A surface of exposed leucine, valine and alanine, bordered by charged side chains, poses a double problem: a binder must shield the greasy part from water without stranding the charges around it. The surface here is largely helical and belongs to an ABM domain-containing protein from Comamonas.

The target sequence: MVCSAHPRRPGLTEPLNLIVTLQPRAGCLPDVVSTLTTLAQASRQEAGCLRYDVAVGKELVYLFEAWTDRQALAAHEKEAHFVLGVAALNRLCESQRVEFVEWQGPG

The starting design, a helical minibinder: SESIYLFFIPRMSEEEVIELLVEIIKELLKRVGSEEAKKIIREVIKMMKQFGFDPEYIEKFIEKVYNLQ

Backbone model:
Amino acid sequence: MVCSAHPRRPGLTEPLNLIVTLQPRAGCLPDVVSTLTTLAQASRQEAGCLRYDVAVGKELVYLFEAWTDRQALAAHEKEAHFVLGVAALNRLCESQRVEFVEWQGPG
Amino acid sequence: SESIYLFFIPRMSEEEVIELLVEIIKELLKRVGSEEAKKIIREVIKMMKQFGFDPEYIEKFIEKVYNLQ
Repeated sequence: MVCSAHPRRPGLTEPLNLIVTLQPRAGCLPDVVSTLTTLAQASRQEAGCLRYDVAVGKELVYLFEAWTDRQALAAHEKEAHFVLGVAALNRLCESQRVEFVEWQGPG
Repeated sequence: SESIYLFFIPRMSEEEVIELLVEIIKELLKRVGSEEAKKIIREVIKMMKQFGFDPEYIEKFIEKVYNLQ
């Protein structure tokens, strides 16, 4: 019998984890944060949303998302709040980058 | 992939946003009652104002969804 390794990450199912990095245009940082706050409130109500958190850095804004699966993310992208939020962020930001990530457990 | 934002999310014009929102409302009307749909439409309009959409485009959205009902 092969001994199982001690799991280091609870819920080793395959949720989709995203980090969105936003560079606001000059003077637009408060509006980006306000937009993301509104979008987060709506997005957290979606059944497939596991995480939707906004962090403000010195010059950038970060959005941390987790979705139960690809279907949940696809459903999110069809919501009115998503379409409206993305449109606003495209106007307010110089750039936007999306990265799919795998969260690592404590070292 | 059907994702709207992958690595290089294209900019949507406000006209494209309106058309996409109208399509979302059309699909909604197939699944929910008139009263629930009206509540959602009001919420969308409120959010458009909160996000600083040009009033001309908000009016276009209202006109288009009115013609669906």

No binder here was made or tested; all structures and binding effects are computed. Every edit is to the binder, and each variant is built on, and compared with, the best design so far.

Should the binder carry S to T at position 3, L to F at position 6 and I to F at position 24, its predicted affinity falls sharply. The binder's F6 packs against the target's V98, which leucine only grazed, but position 3 loses its hydrogen bond to the target's E77. The pose shifts, and the binder's V17 and L21 lose packing on the target's A87 and V83, respectively.

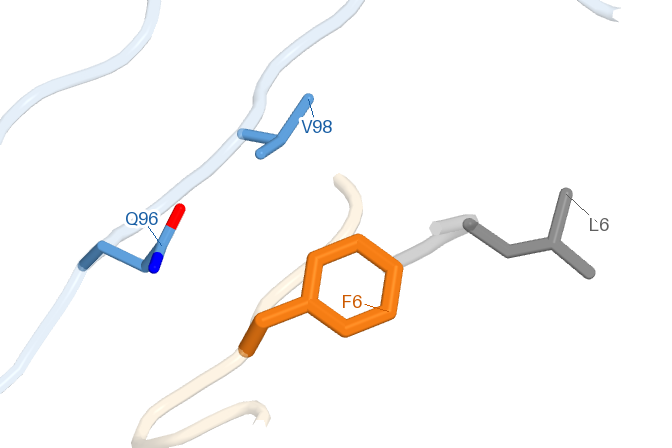
L to F at position 6 near the target's Q96 and V98, with the old side chain gray, the new one orange and target residues blue. Only one of the repeated predictions is pictured each time, with dashes for its possible hydrogen bonds; only those that persist from model to model count as bonds in the text.

With M to Q at position 12 and F to Q at position 51, the predicted binding outlook is strongly negative. No reliable pose emerges. The binder's M12 had no steady contact, whereas F51, in helix 3, lay against the target's T35, T38, L84, G85 and A88. Replacing that ring with a polar amide is the likelier cause.

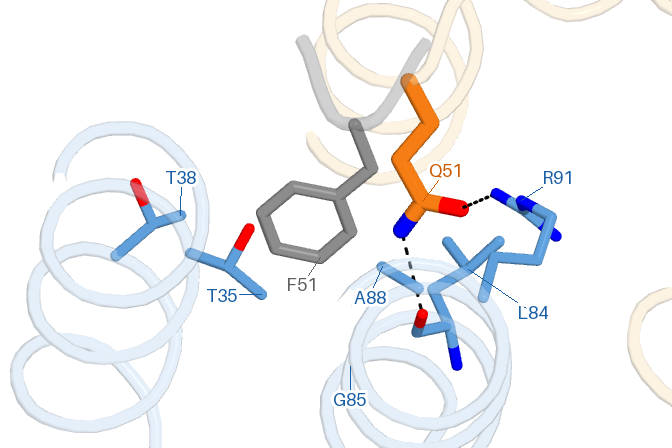
F to Q at position 51, with the target's T35, T38, L84, G85, A88 and R91.

The variant with E to D at position 14 and V to I at position 44 is expected to bind about as tightly as the starting design. The binder's D14 gains a salt bridge to the target's R91, and I44 packs on the target's A80. New contacts do not guarantee a gain.

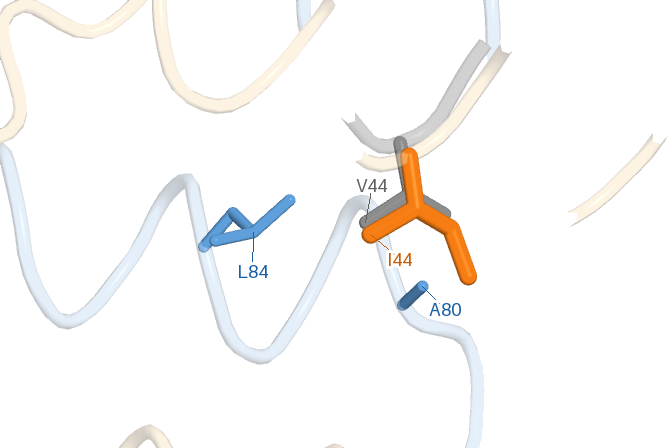
V to I at position 44, with the target's A80 and L84.

Introducing L to R at position 6, P to A at position 10 and E to D at position 14 raises predicted affinity. In helix 1, R6 forms salt bridges with the target's E65 and E77 and packs on its F82; arginine offers both a charged tip and a hydrocarbon stem. Alanine, unlike proline, has a backbone NH, and the backbone at position 10 now hydrogen-bonds to the target's N90. D14 again pairs with the target's R91. The edits share the credit and are all carried forward in the new best design so far.

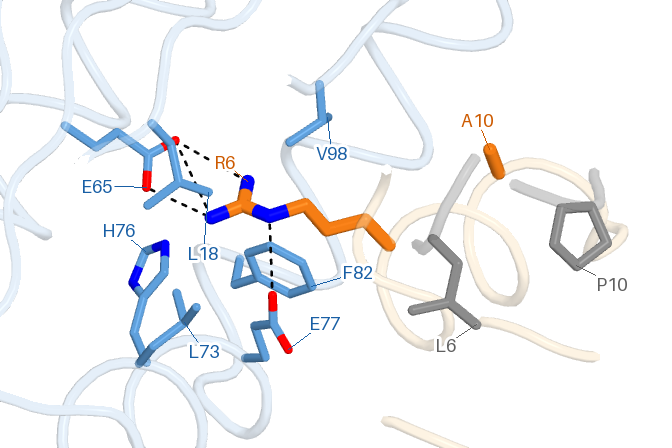
L to R at position 6 and P to A at position 10, with target residues including E65, E77 and F82.

If the binder takes E to K at position 2 and R to I at position 6, its modelled affinity falls. Position 2 has no steady contact either way. I6 packs on the target's F82, V86 and V98 but gives up the salt bridges, plausibly a poor trade beside acidic residues.

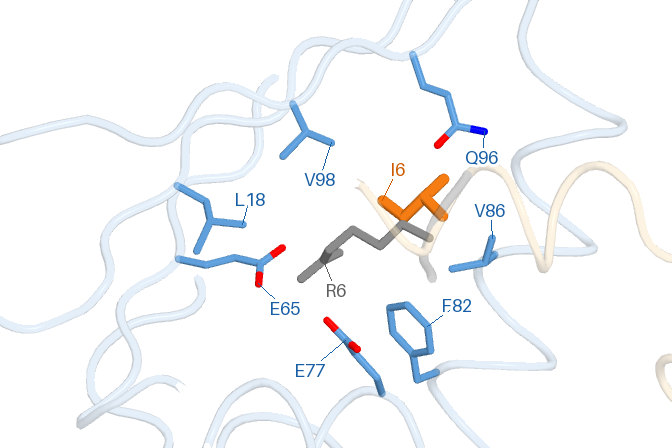
R to I at position 6, with target residues including E65, E77, F82, V86 and V98.

For I to A at position 9, M to L at position 12 and M to L at position 47, the predicted outlook is neutral. L47 keeps methionine's contacts with the target's H81 and L84, and L12 makes no steady contact. Position 9 lets go of the target's F82, V83 and V86, while the binder's F7 and F8 gain contacts that may compensate.

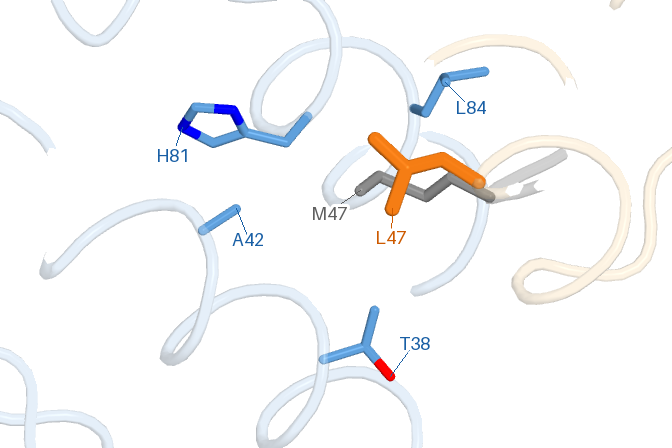
M to L at position 47, with the target's T38, A42, H81 and L84.

The variant with I to F at position 4 and M to L at position 12 is predicted to match the best design so far. Neither position steadily touches the target before or after.

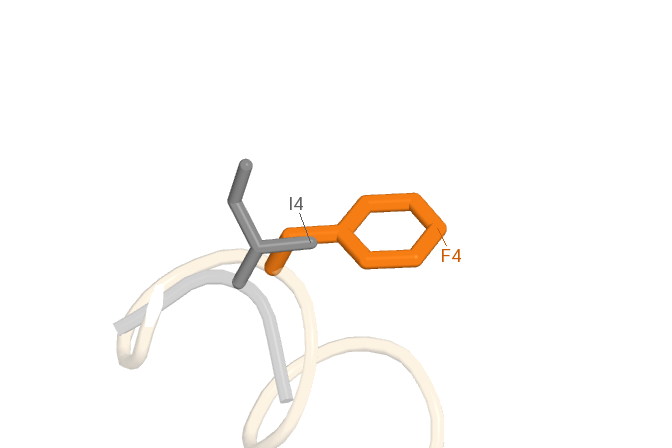
I to F at position 4, with no target residue close enough to draw.

Introducing M to L at position 12 and V to A at position 17 raises computed affinity. The backbone of L12, in a loop, now hydrogen-bonds to the target's N90. In helix 2, A17 only brushes the target's A87, where valine packed. Since L12 brought no gain in earlier combinations, the smaller alanine may let the loop settle closer, although it is never tried alone. Both edits join the best design so far.

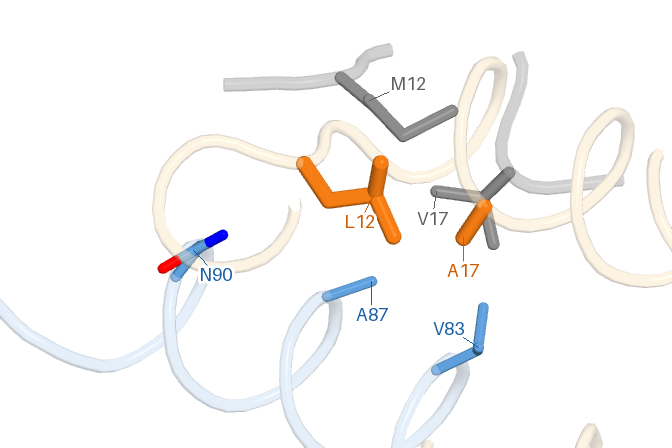
V to A at position 17 and M to L at position 12, with the target's V83, A87 and N90.

Should the binder carry L to E at position 20 and L to T at position 21, its predicted affinity drops steeply. These helix 2 leucines covered the target's A80, V83 and L84. In a different pose, E20 hydrogen-bonds to the target's N90, and T21 makes only glancing contact. Polar side chains appear to shield this greasy patch poorly.

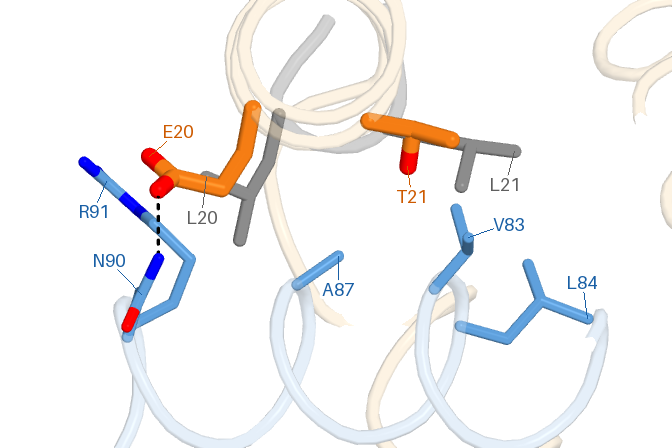
L to E at position 20 and L to T at position 21, with the target's V83, L84, A87, N90 and R91.

With Y to R at position 5 and D to F at position 14, the modelled outlook is strongly negative. R5 forms a salt bridge with the target's E77, where tyrosine packed, while F14 swaps the salt bridge to the target's R91 for packing on A87 and R91. The binder's F51 also loses its backbone hydrogen bond to R91, so the bulky ring may disturb neighboring contacts.

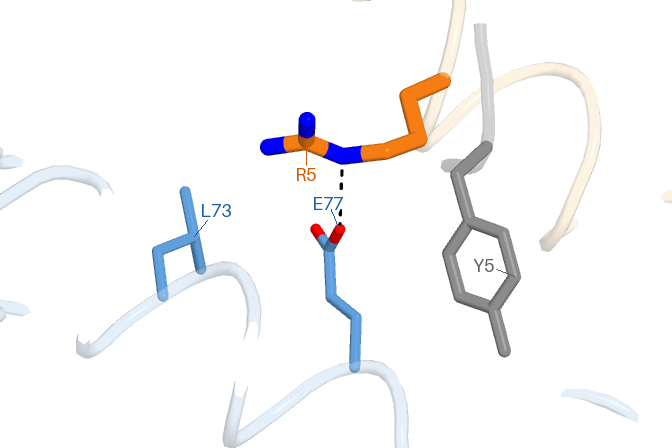
Y to R at position 5, with the target's L73 and E77.

The variant with R to N at position 6, I to Q at position 9 and A to H at position 10 is expected to bind about as tightly as the best design so far. All three positions lose their contacts, but the pose shifts, bringing the binder's I4 to the target's E77 and the binder's Y5 to the target's V98. Helix 1 seems able to dock another way, so the R6 salt bridge is not indispensable.

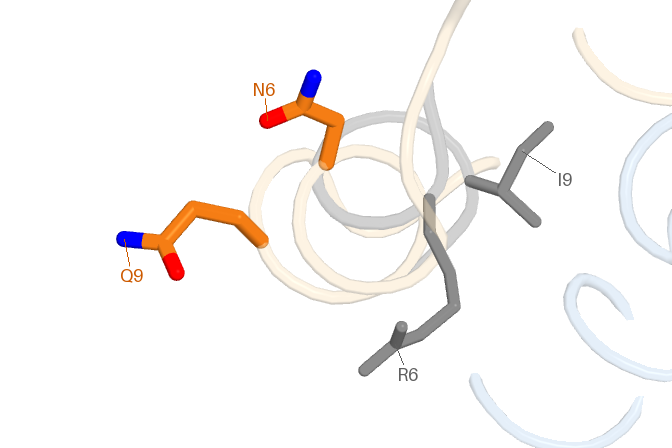
R to N at position 6 and I to Q at position 9, with no target residue close enough to draw.

Introducing E to Q at position 2 and F to Y at position 53 leaves predicted affinity about level. Position 2 still has no steady contact. Y53, in a loop, keeps the ring on the target's L84 and hydrogen-bonds to that residue's backbone, but loses packing on the target's A87, apparently an even trade.

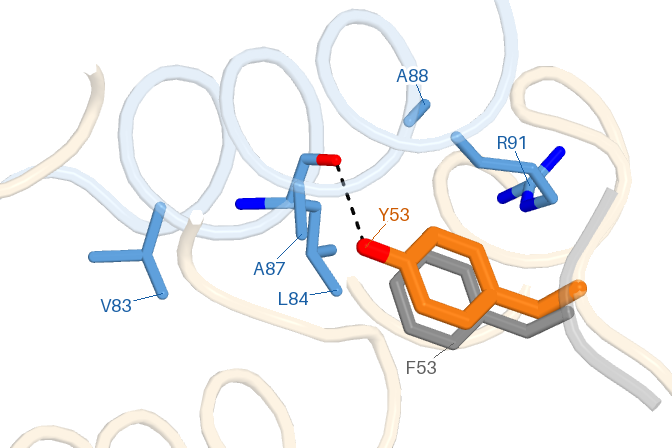
F to Y at position 53, with the target's V83, L84, A87, A88 and R91.

If the binder takes I to A at position 9, V to I at position 44 and K to R at position 46, its computed affinity holds steady. I44 again packs on the target's A80, and R46 has no steady contact. A9 releases the target's F82 and V86. The pose shifts and helix 1 loses polar contacts, but the binder's I4 and F7 take over packing on F82.

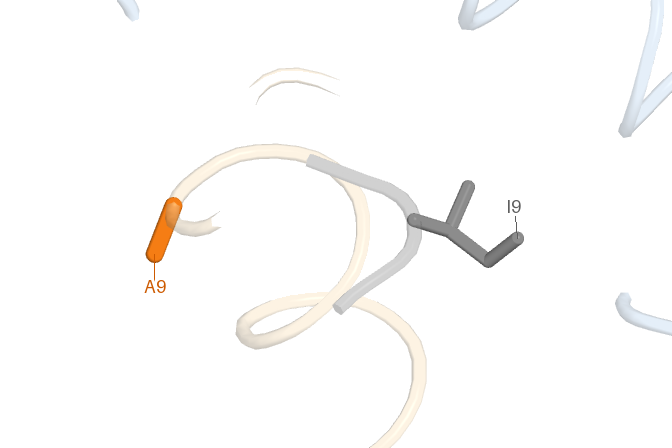
I to A at position 9, with no target residue close enough to draw.

For L to N at position 12, L to F at position 21 and V to L at position 44, the predicted outlook is strongly negative. N12 keeps the backbone bond to the target's N90, L44 still makes only light contact, and F21 adds packing on the target's V83. Yet the pose shifts, and the binder's R6, I9 and I24 lose contacts. Extra bulk over the target's A80 and L84 may be responsible.

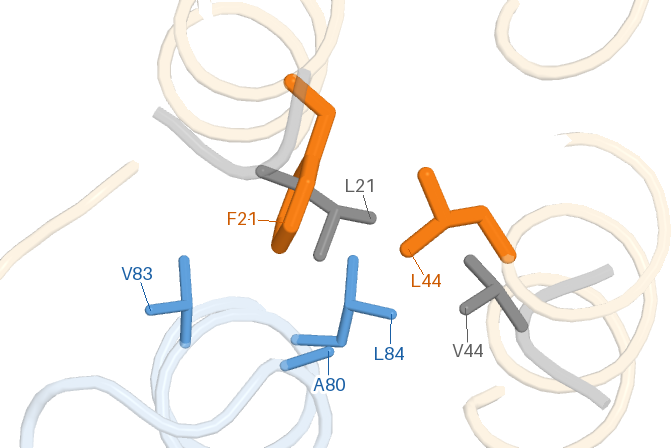
L to F at position 21 and V to L at position 44, with the target's A80, V83 and L84.

The variant with I to A at position 9, I to M at position 24 and F to Y at position 53 is predicted to bind much like the best design so far. A9 again loses contact, M24 loosens the packing on the target's K78, and Y53 repeats its hydrogen bond to the backbone of the target's L84. New packing by the binder's L12 and A17 may offset the losses.

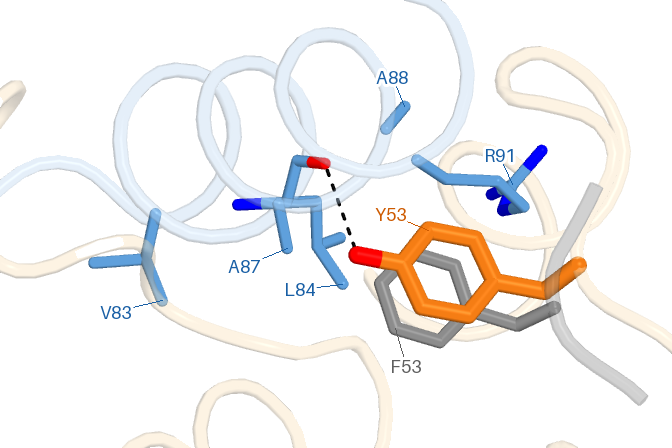
F to Y at position 53, with the target's V83, L84, A87, A88 and R91.

Introducing S to K at position 3, A to K at position 17 and F to L at position 51 greatly lowers predicted affinity. No dependable pose remains. Lysine could break the serine's bond to the target's E77 or crowd the target's A87 from position 17, and leucine may underfill the space the ring occupied. The causes cannot be separated.

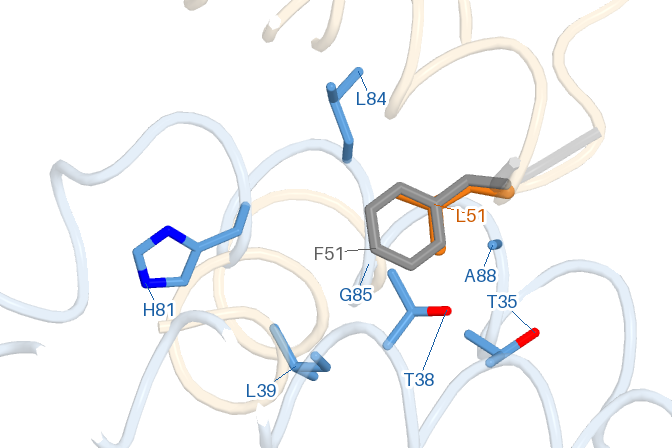
F to L at position 51, with the target's T35, T38, L39, H81, L84, G85 and A88.

The best design overall carries L to R at position 6, P to A at position 10, M to L at position 12, E to D at position 14 and V to A at position 17. It is predicted to bind far better than the start, with a confidently modelled interface.

Its sequence: SESIYRFFIARLSDEEAIELLVEIIKELLKRVGSEEAKKIIREVIKMMKQFGFDPEYIEKFIEKVYNLQ

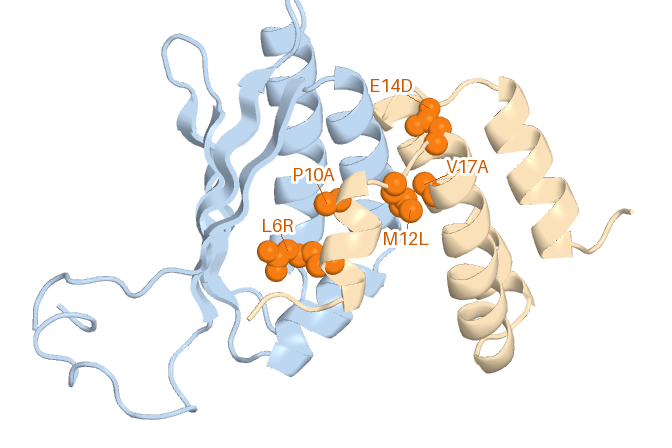
The final complex, with the target pale blue, the binder pale orange and the side chains that differ from the start as orange spheres.

For this target, the predictions favor a close-fitting nonpolar center: binder F51 against the target's T35, T38, L39, L84, G85 and A88, and binder L20 and L21 over the target's A80, V83 and L84. The binder's M48 and a phenylalanine or tyrosine at position 53 also cover L84. At the rim, they favor binder S3 and R6 facing the target's E77, D14 facing its R91, and a small residue at position 17, with the backbone at positions 10 and 12 reaching the target's N90. Binder positions 4, 9 and 47 appear tolerant. Although these lessons come from combined edits, the predictions argue against replacing F51, making positions 20 and 21 polar, or putting aromatic bulk at positions 14 or 21.